The starting design is a 117-residue nanobody that sits across a loop and the neighbouring strands of its target, a carboxypeptidase regulatory-like domain-containing protein from Actinomycetota. All structures are computed, and changes in binding are a model's predictions rather than measurements. Numbering is sequential along each chain, not by an antibody scheme.

Target: MRGARRRRRPRITLERQPDGAPKTGLFTEPVRVTRLEPLATEVVEAGRHRVAFQVEVKDAEGRRCSDLAVDARITGPERAATVQGATDMFGRVRIRMTGPAGDYTLEVLEVAAKGLAFDREAGPTTAAVTVPDS

Starting nanobody: QVQLQESGGGLVEAGGSLRLSCLGSGLLSGLVETGWFRQAPGKEREFVASIEGADGKTNYADSVKGRFTISRDNAKNTVYLQMSSLKPEDTAVYYCAGIDERGRNVWGQGTQVTVSS

Predicted structure:
Amino acid sequence: MRGARRRRRPRITLERQPDGAPKTGLFTEPVRVTRLEPLATEVVEAGRHRVAFQVEVKDAEGRRCSDLAVDARITGPERAATVQGATDMFGRVRIRMTGPAGDYTLEVLEVAAKGLAFDREAGPTTAAVTVPDS
Amino acid sequence: QVQLQESGGGLVEAGGSLRLSCLGSGLLSGLVETGWFRQAPGKEREFVASIEGADGKTNYADSVKGRFTISRDNAKNTVYLQMSSLKPEDTAVYYCAGIDERGRNVWGQGTQVTVSS
């Protein structure tokens, strides 16, 4: 009965347990991205900008999901990179890239947690920002 | 690493108000996000409210929207949780928490809030 692991994790509802509901009832609901937006861009030196995107993940009950792996592709004018990060206690992760002025895009490729599904259609999965020439 | 210290907990009657304070050993405005979680006996710790470091956006759990207000006073390096219309189910240990610039969790030690009926 004592599962210390139930704390701080998205609830996996078991009432669903196997009553076999053929079952089917929605016993565990998927996670989704609920916010995906650029953050304020910072000039770190002449011609170089730190661009950042914030990803927020919640479960179907609106709870913030911590410690979930988020795989994302961030693309800027010079390069693209695939970055993995984990959501923090507020259910958020920040993905950053430093580069020149130009167009930046973030795409969430996957949100992975053992036993949870990612519903990529239930929220945003891409965001973009244009860093102007100064 | 920023250290967080809560104060302002105590006993209050239902319908009453209480303000919690969270003082940082370093600039709270430099944290990615600062907020409050609470844990009632026998229950999981749950999110209450947060304020984002860069732009000051606030976030609230549905159970406290309209009753609680989070704010930050940068001059005093303090984040506040103003709690109003308190209910017995708000009884819990309240923790100040934050995310540093490296994405690491920072927790305070907690302050007890007890709402009597």
């Amino acid at each position: 009965m004592r599962g210390a692991r139930r704390r701080r994790r998205p609830r996996i509802t078991l009432e669903r347990q196997p009553d076999g509901a053929p079952k089917t009832g929605l016993f565990t609901e998927p996670v989704r991205v609920t916010r995906l937006e650029p953050l304020a861009t910072e000039v770190v030196e002449a011609g170089r900008h730190r661009v950042a995107f914030q990803v927020e993940v919640k479960d179907a009950e609106g709870r913030r999901c911590s410690d979930l792996a988020v795989d994302a592709r961030i693309t800027g004018p010079e390069r693209a990179a695939t970055v993995q990060g984990a959501t923090d206690m507020f259910g958020r992760v920040r993905i950053r890239m430093t580069g020149p002025a130009g167009d930046y895009t973030l795409e969430v490729l996957e949100v992975a947690a053992k036993g949870l599904a990612f519903d990529r259609e239930a929220g945003p999965t891409t965001a973009a920002v244009t860093v102007p020439d100064s | 690493q920023v250290q967080l210290q809560e104060s302002g907990g105590g006993l209050v009657e239902a319908g009453g108000s209480l303000r919690l304070s969270c003082l940082g050993s370093g600039l709270l405005s430099g944290l990615v996000e600062t907020g409050w979680f609470r844990q009632a006996p026998g229950k999981e710790r749950e999110f209450v409210a947060s304020i984002e470091g860069a732009d000051g956006k606030t976030n609230y759990a549905d159970s406290v929207k309209g009753r609680f207000t989070i704010s930050r006073d940068n001059a005093k390096n303090t984040v506040y949780l103003q709690m109003s219309s308190l209910k017995p189910e708000d009884t819990a240990v309240y923790y100040c928490a934050g995310i540093d610039e490296r994405g690491r969790n920072v927790w305070g030690q907690g302050t007890q809030v007890t709402v009597s009926s």

The target's loop residues Met89 and Phe90 lie against the binder's framework (Phe37, Phe47, Trp107) and CDR residues including Ser50, Ala97 and Ile99. Beside them, the binder's Glu33 and Glu52 form salt bridges with target Arg92, and Glu52 also pairs with Arg35. Each design is compared with the template, the best sequence so far.

Asp55Asn + Ile99Val alters a CDR2 residue with no steady contact and a CDR3 residue resting on target Asp88, Met89 and Phe90. Predicted binding is improved, and this design becomes the template. Val99 keeps the same partners, while Asn55 grazes target Arg35. Removing a charge near target Glu37 or trimming the hydrophobic side chain may help, but the two effects cannot be separated.

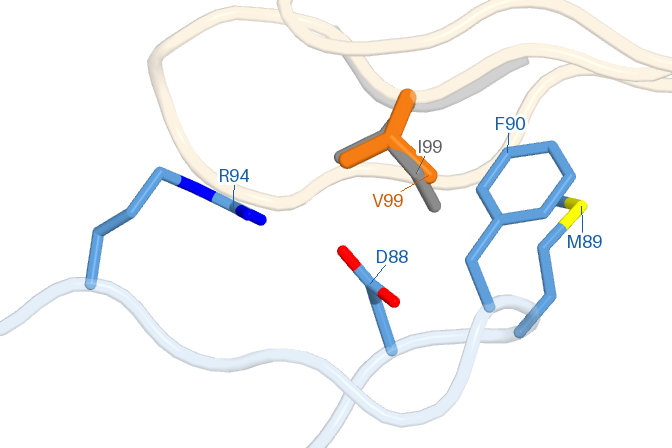
Ile99Val beside target Asp88, Met89, Phe90 and Arg94, with the old side chain gray, the new one orange and target residues blue. Each close-up shows one of several predicted models, with close polar atoms joined by dashes; the discussion ignores those that don't recur across predictions.

Thr34Met + Asn105Asp replaces a CDR1 residue that brushes target Phe90 and a CDR3 residue lying against Met89. Predicted binding is essentially unchanged, and the template stays. Both new residues keep those contacts. Binder Glu52 gains a hydrogen bond to target Gln54 while Val99 loses its packing on Met89, changes that may offset each other.

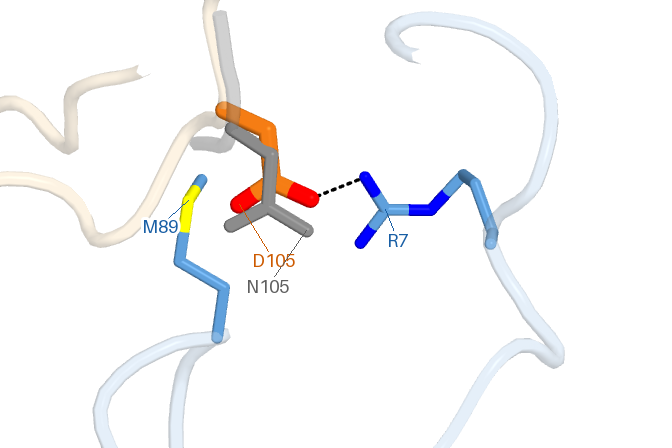
Asn105Asp near target Arg7 and Met89, with the old binder laid onto the new pose.

In Lys57Ser + Glu101Ile, the CDR2 lysine lies near the like-charged target Arg35, and the CDR3 glutamate hydrogen-bonds through the backbone to Arg96. The design is predicted to bind more weakly and is dropped. Ser57 has no lasting contact and the backbone bond survives, so the contacts leave the loss unexplained.

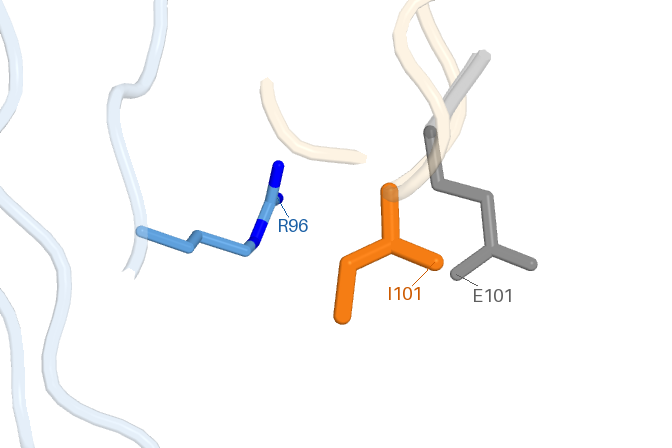
Glu101Ile beside target Arg96.

Thr34Gly + Gly35Leu changes adjacent CDR1 residues, each in light contact with target Phe90. Predicted binding is sharply reduced, and the complex cannot be modelled reliably. Leucine may crowd the space for Phe90, or glycine at 34 may loosen the binder's backbone.

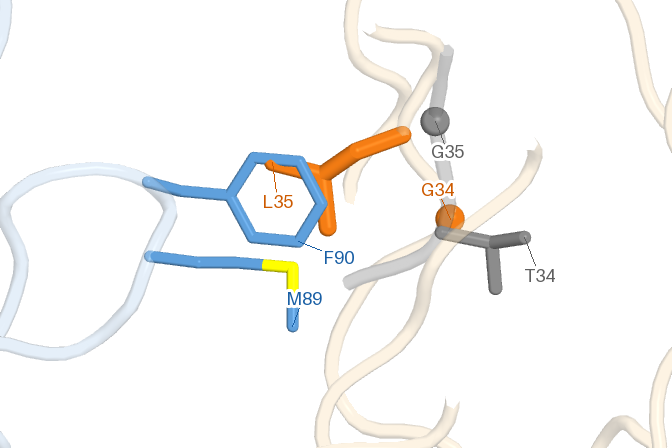
Gly35Leu and Thr34Gly near target Met89 and Phe90, laid onto the template's pose.

Glu33Leu + Asn59Trp replaces two partners of target Arg92: the CDR1 glutamate that pairs with it while resting on Phe90, and a CDR2 asparagine that hydrogen-bonds to it. This variant is predicted to bind far more weakly, and its placement is uncertain. Hydrophobic replacements probably leave the arginine's charge poorly satisfied.

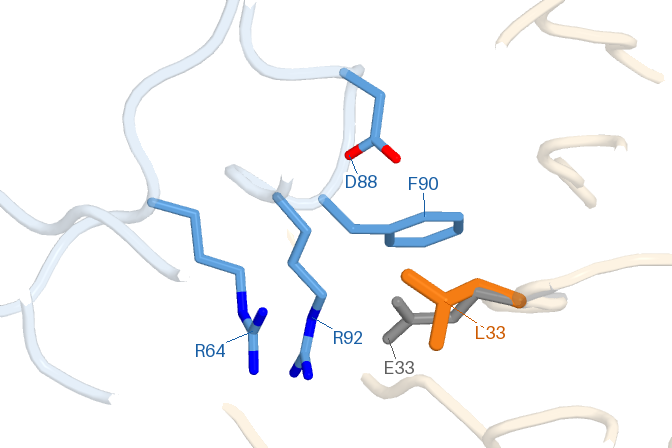
Glu33Leu near target Arg64, Asp88, Phe90 and Arg92, laid onto the template's pose.

Val32Asp + Gly35Met affects the CDR1 valine lying against target Arg94 and the glycine beside Phe90. Predicted binding is greatly reduced, with no dependable binding mode. Bulk at binder position 35 is again a suspect, although the short, charged aspartate may also be a poor substitute for valine's packing.

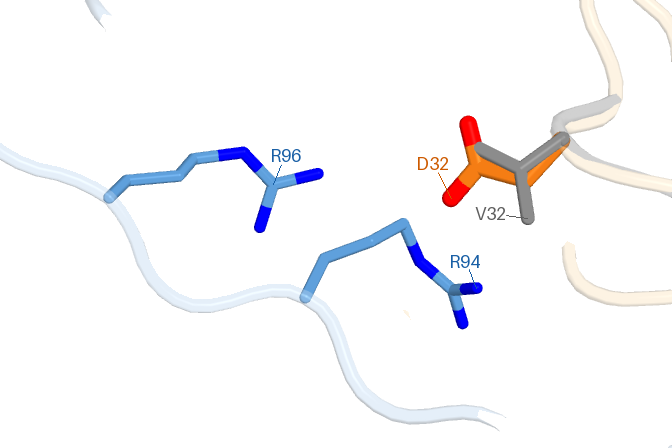
Val32Asp near target Arg94 and Arg96, laid onto the template's pose.

Glu52Gln + Glu101Ile neutralizes the CDR2 partner of target Arg35 and Arg92, along with the residue whose backbone bond reaches Arg96. The design is predicted to bind much more weakly. Gln52 only skims Gln54 and Arg92, and Ile101 only skims Arg96. Glutamine has nearly the shape of glutamate, so the lost charge is a likely cause, though Glu101Ile may contribute.

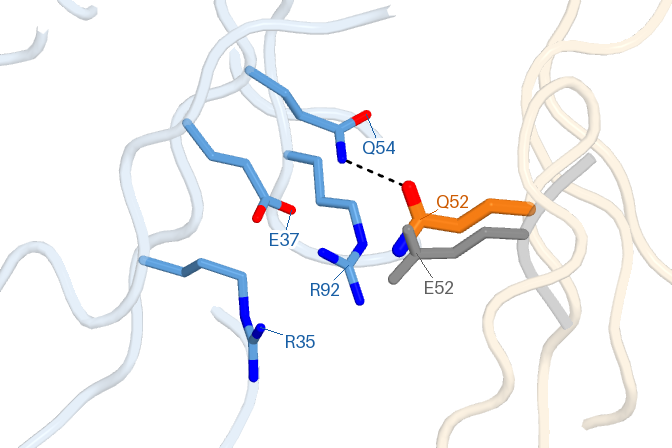
Glu52Gln among target Arg35, Glu37, Gln54 and Arg92.

Gly98Val + Val106Asp changes two CDR3 residues at the margin of target Met89, with the glycine also brushing Phe90. Predicted binding is reduced, so the template is retained. Both contacts remain slight, but binder Val99 no longer rests on Met89. The mutations may disturb how CDR3 fits around the methionine.

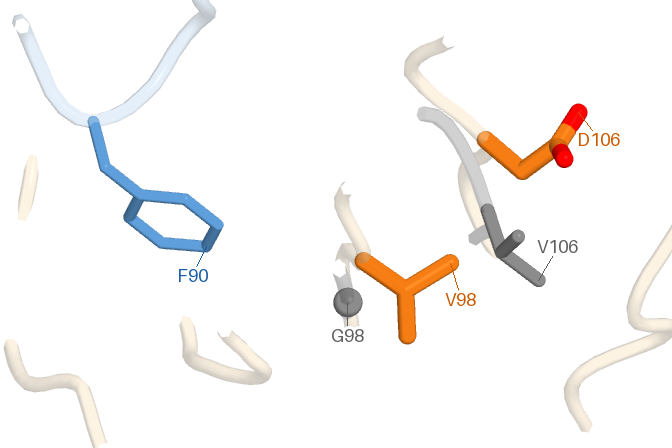
Gly98Val and Val106Asp, with target Phe90.

Glu52Tyr + Val106Tyr puts aromatic rings in place of the glutamate bridging target Arg35 and Arg92 and the valine grazing Met89. Here predicted binding is strongly reduced. The binder shifts, Tyr52 hydrogen-bonds to Gln54 and Arg92, and Tyr106 stays marginal. Neutral hydrogen bonds appear not to replace the salt bridges.

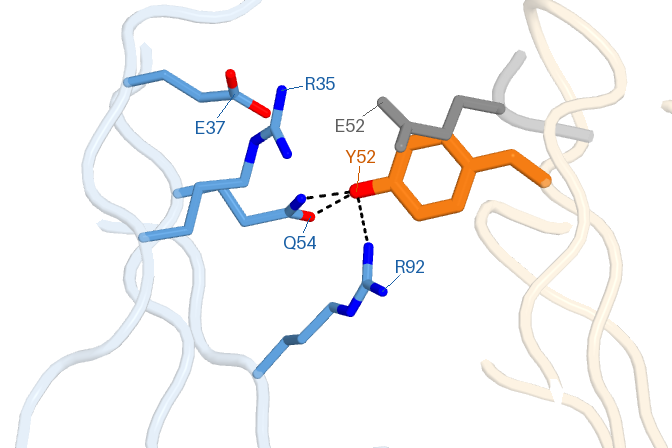
Glu52Tyr among target Arg35, Glu37, Gln54 and Arg92.

Glu52Leu + Asn105Met makes the same glutamate hydrophobic, together with the asparagine against target Met89. The variant is predicted to bind far more weakly and has no reliable placement. The loss again accompanies removal of the charge at binder position 52, so it says little about Met105.

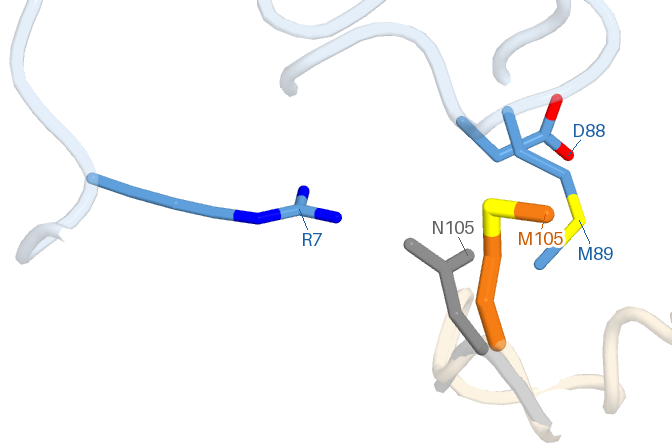
Asn105Met near target Arg7, Asp88 and Met89, laid onto the template's pose.

Lys57Asp + Asn59Glu introduces acids at the CDR2 positions near target Arg35 and hydrogen-bonded to Arg92. Predicted binding is reduced. The binder moves, and Asp57 only brushes Arg35. Glu59 leaves Arg92 to pair with target Lys58 and Arg64, close to the like-charged Glu56. The added acids may pull the binder out of its preferred position.

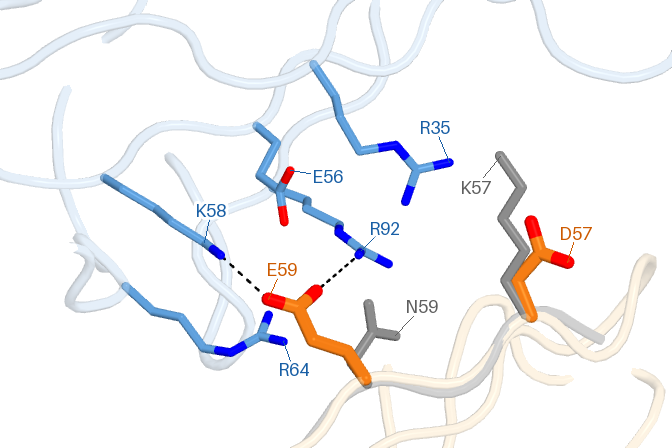
Asn59Glu and Lys57Asp near target Arg35, Glu56, Lys58, Arg64 and Arg92, with the old binder laid onto the new pose.

Val32Glu + Thr34Ile + Lys57Arg changes the residues that rest on target Arg94, graze Phe90 and approach Arg35, respectively. This design is predicted to bind more tightly and becomes the template. Glu32 forms salt bridges with Arg94 and Arg96, while Ile34 remains peripheral. Arg57 lies against Arg35 despite their like charges and pairs with target Glu37. Binder Glu52 gains a hydrogen bond to Gln54 and Ala54 meets target Leu39, though Glu101 loses its backbone bond. Closer CDR2 contact may contribute, but no mutation is isolated.

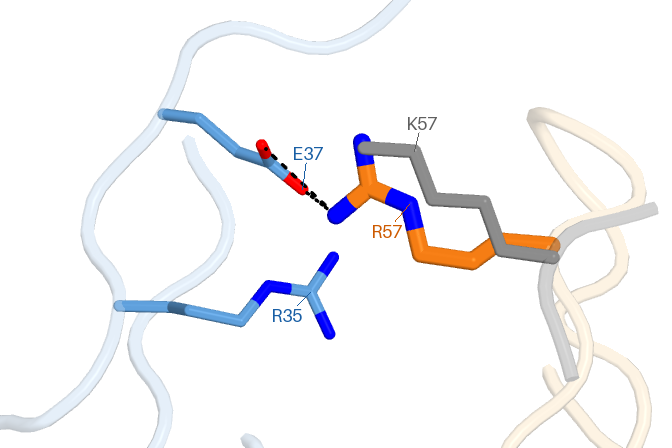
Lys57Arg beside target Arg35 and Glu37.

Glu32Val + Gly53Ser reverts the glutamate paired with target Arg94 and Arg96 and changes a CDR2 glycine with no steady contact. Predicted binding is improved, and both mutations are carried forward. Val32 still rests on Arg94, and Ser53 finds no lasting partner. Binder Asn59 and Asn105 lose hydrogen bonds to Arg92 and the Met89 backbone, and Glu33 nears the like-charged Asp88. These contacts do not explain the gain; serine may steady CDR2, and the salt bridges at 32 seem dispensable.

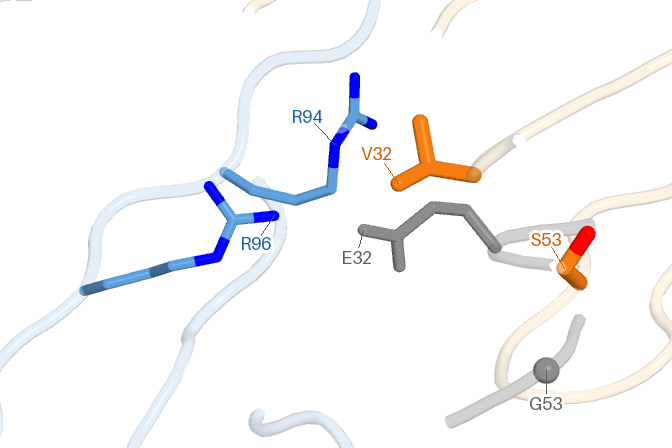
Glu32Val and Gly53Ser, with target Arg94 and Arg96.

Gly35Ser + Ser50Tyr enlarges two small binder residues, one grazing target Phe90 and the other pressed against it. Predicted binding is sharply reduced, and no trustworthy complex emerges. The added volume probably fills space that Phe90 needs.

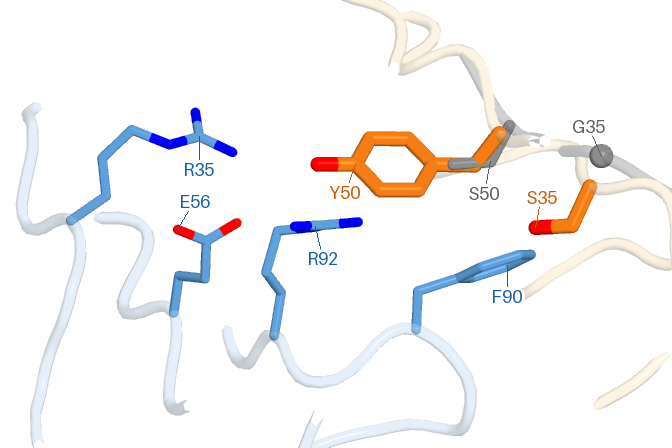
Ser50Tyr and Gly35Ser near target Arg35, Glu56, Phe90 and Arg92, laid onto the template's pose.

Ile34Pro + Asn59Phe replaces residues now in light contact with target Phe90 and Arg92, respectively. The design is predicted to bind much more weakly, with its position unresolved. Proline may distort the binder's backbone, or the aromatic ring may fit poorly beside Arg92.

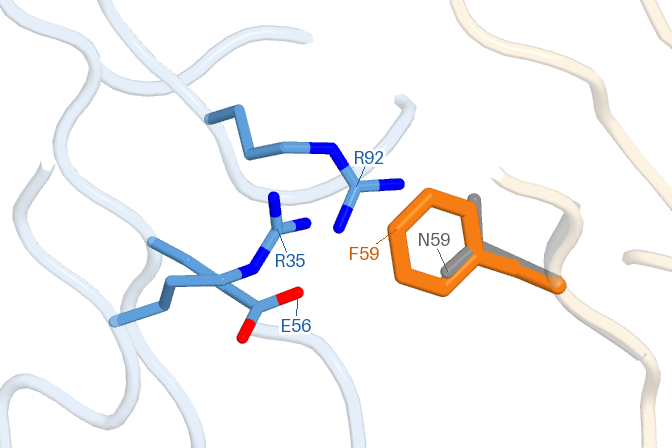
Asn59Phe near target Arg35, Glu56 and Arg92, laid onto the template's pose.

The best design overall carries Thr34Ile + Gly53Ser + Asp55Asn + Lys57Arg + Ile99Val and is predicted to bind far more tightly than the start. In its confidently modelled interface, binder Asn55 hydrogen-bonds to target Glu37, Arg57 rests on Arg35, and Glu101 pairs with Arg50.

Final nanobody: QVQLQESGGGLVEAGGSLRLSCLGSGLLSGLVEIGWFRQAPGKEREFVASIESANGRTNYADSVKGRFTISRDNAKNTVYLQMSSLKPEDTAVYYCAGVDERGRNVWGQGTQVTVSS

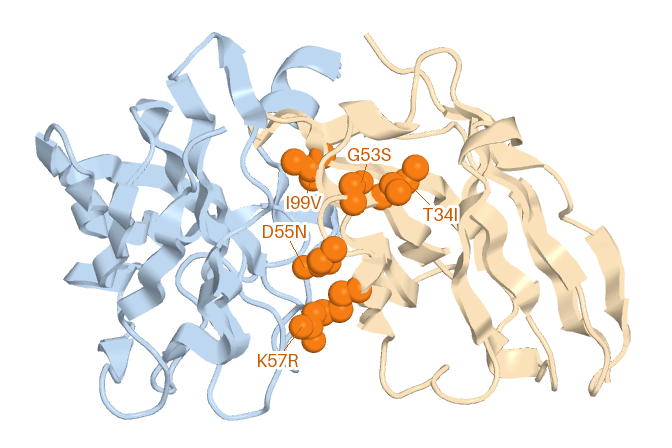
The final complex, with the target pale blue, the binder pale orange and side chains that differ from the start as orange spheres.

The predictions favor a binder that cradles target Met89 and Phe90 with Phe37, Phe47, Val99 and Trp107, while keeping Gly35, Ser50 and Gly98 small. They favor glutamates at binder positions 33 and 52 facing Arg92 and Arg35, with the strongest evidence at 52. Valine at 32, a long basic residue at 57, asparagine at 59 and glutamate at 101 complete the preferred surface. Although the mutations were tested only in combination, the pattern argues against neutralizing Glu52, adding bulk around Phe90, placing aromatics at 59, or adding acids simply because the target is rich in arginine.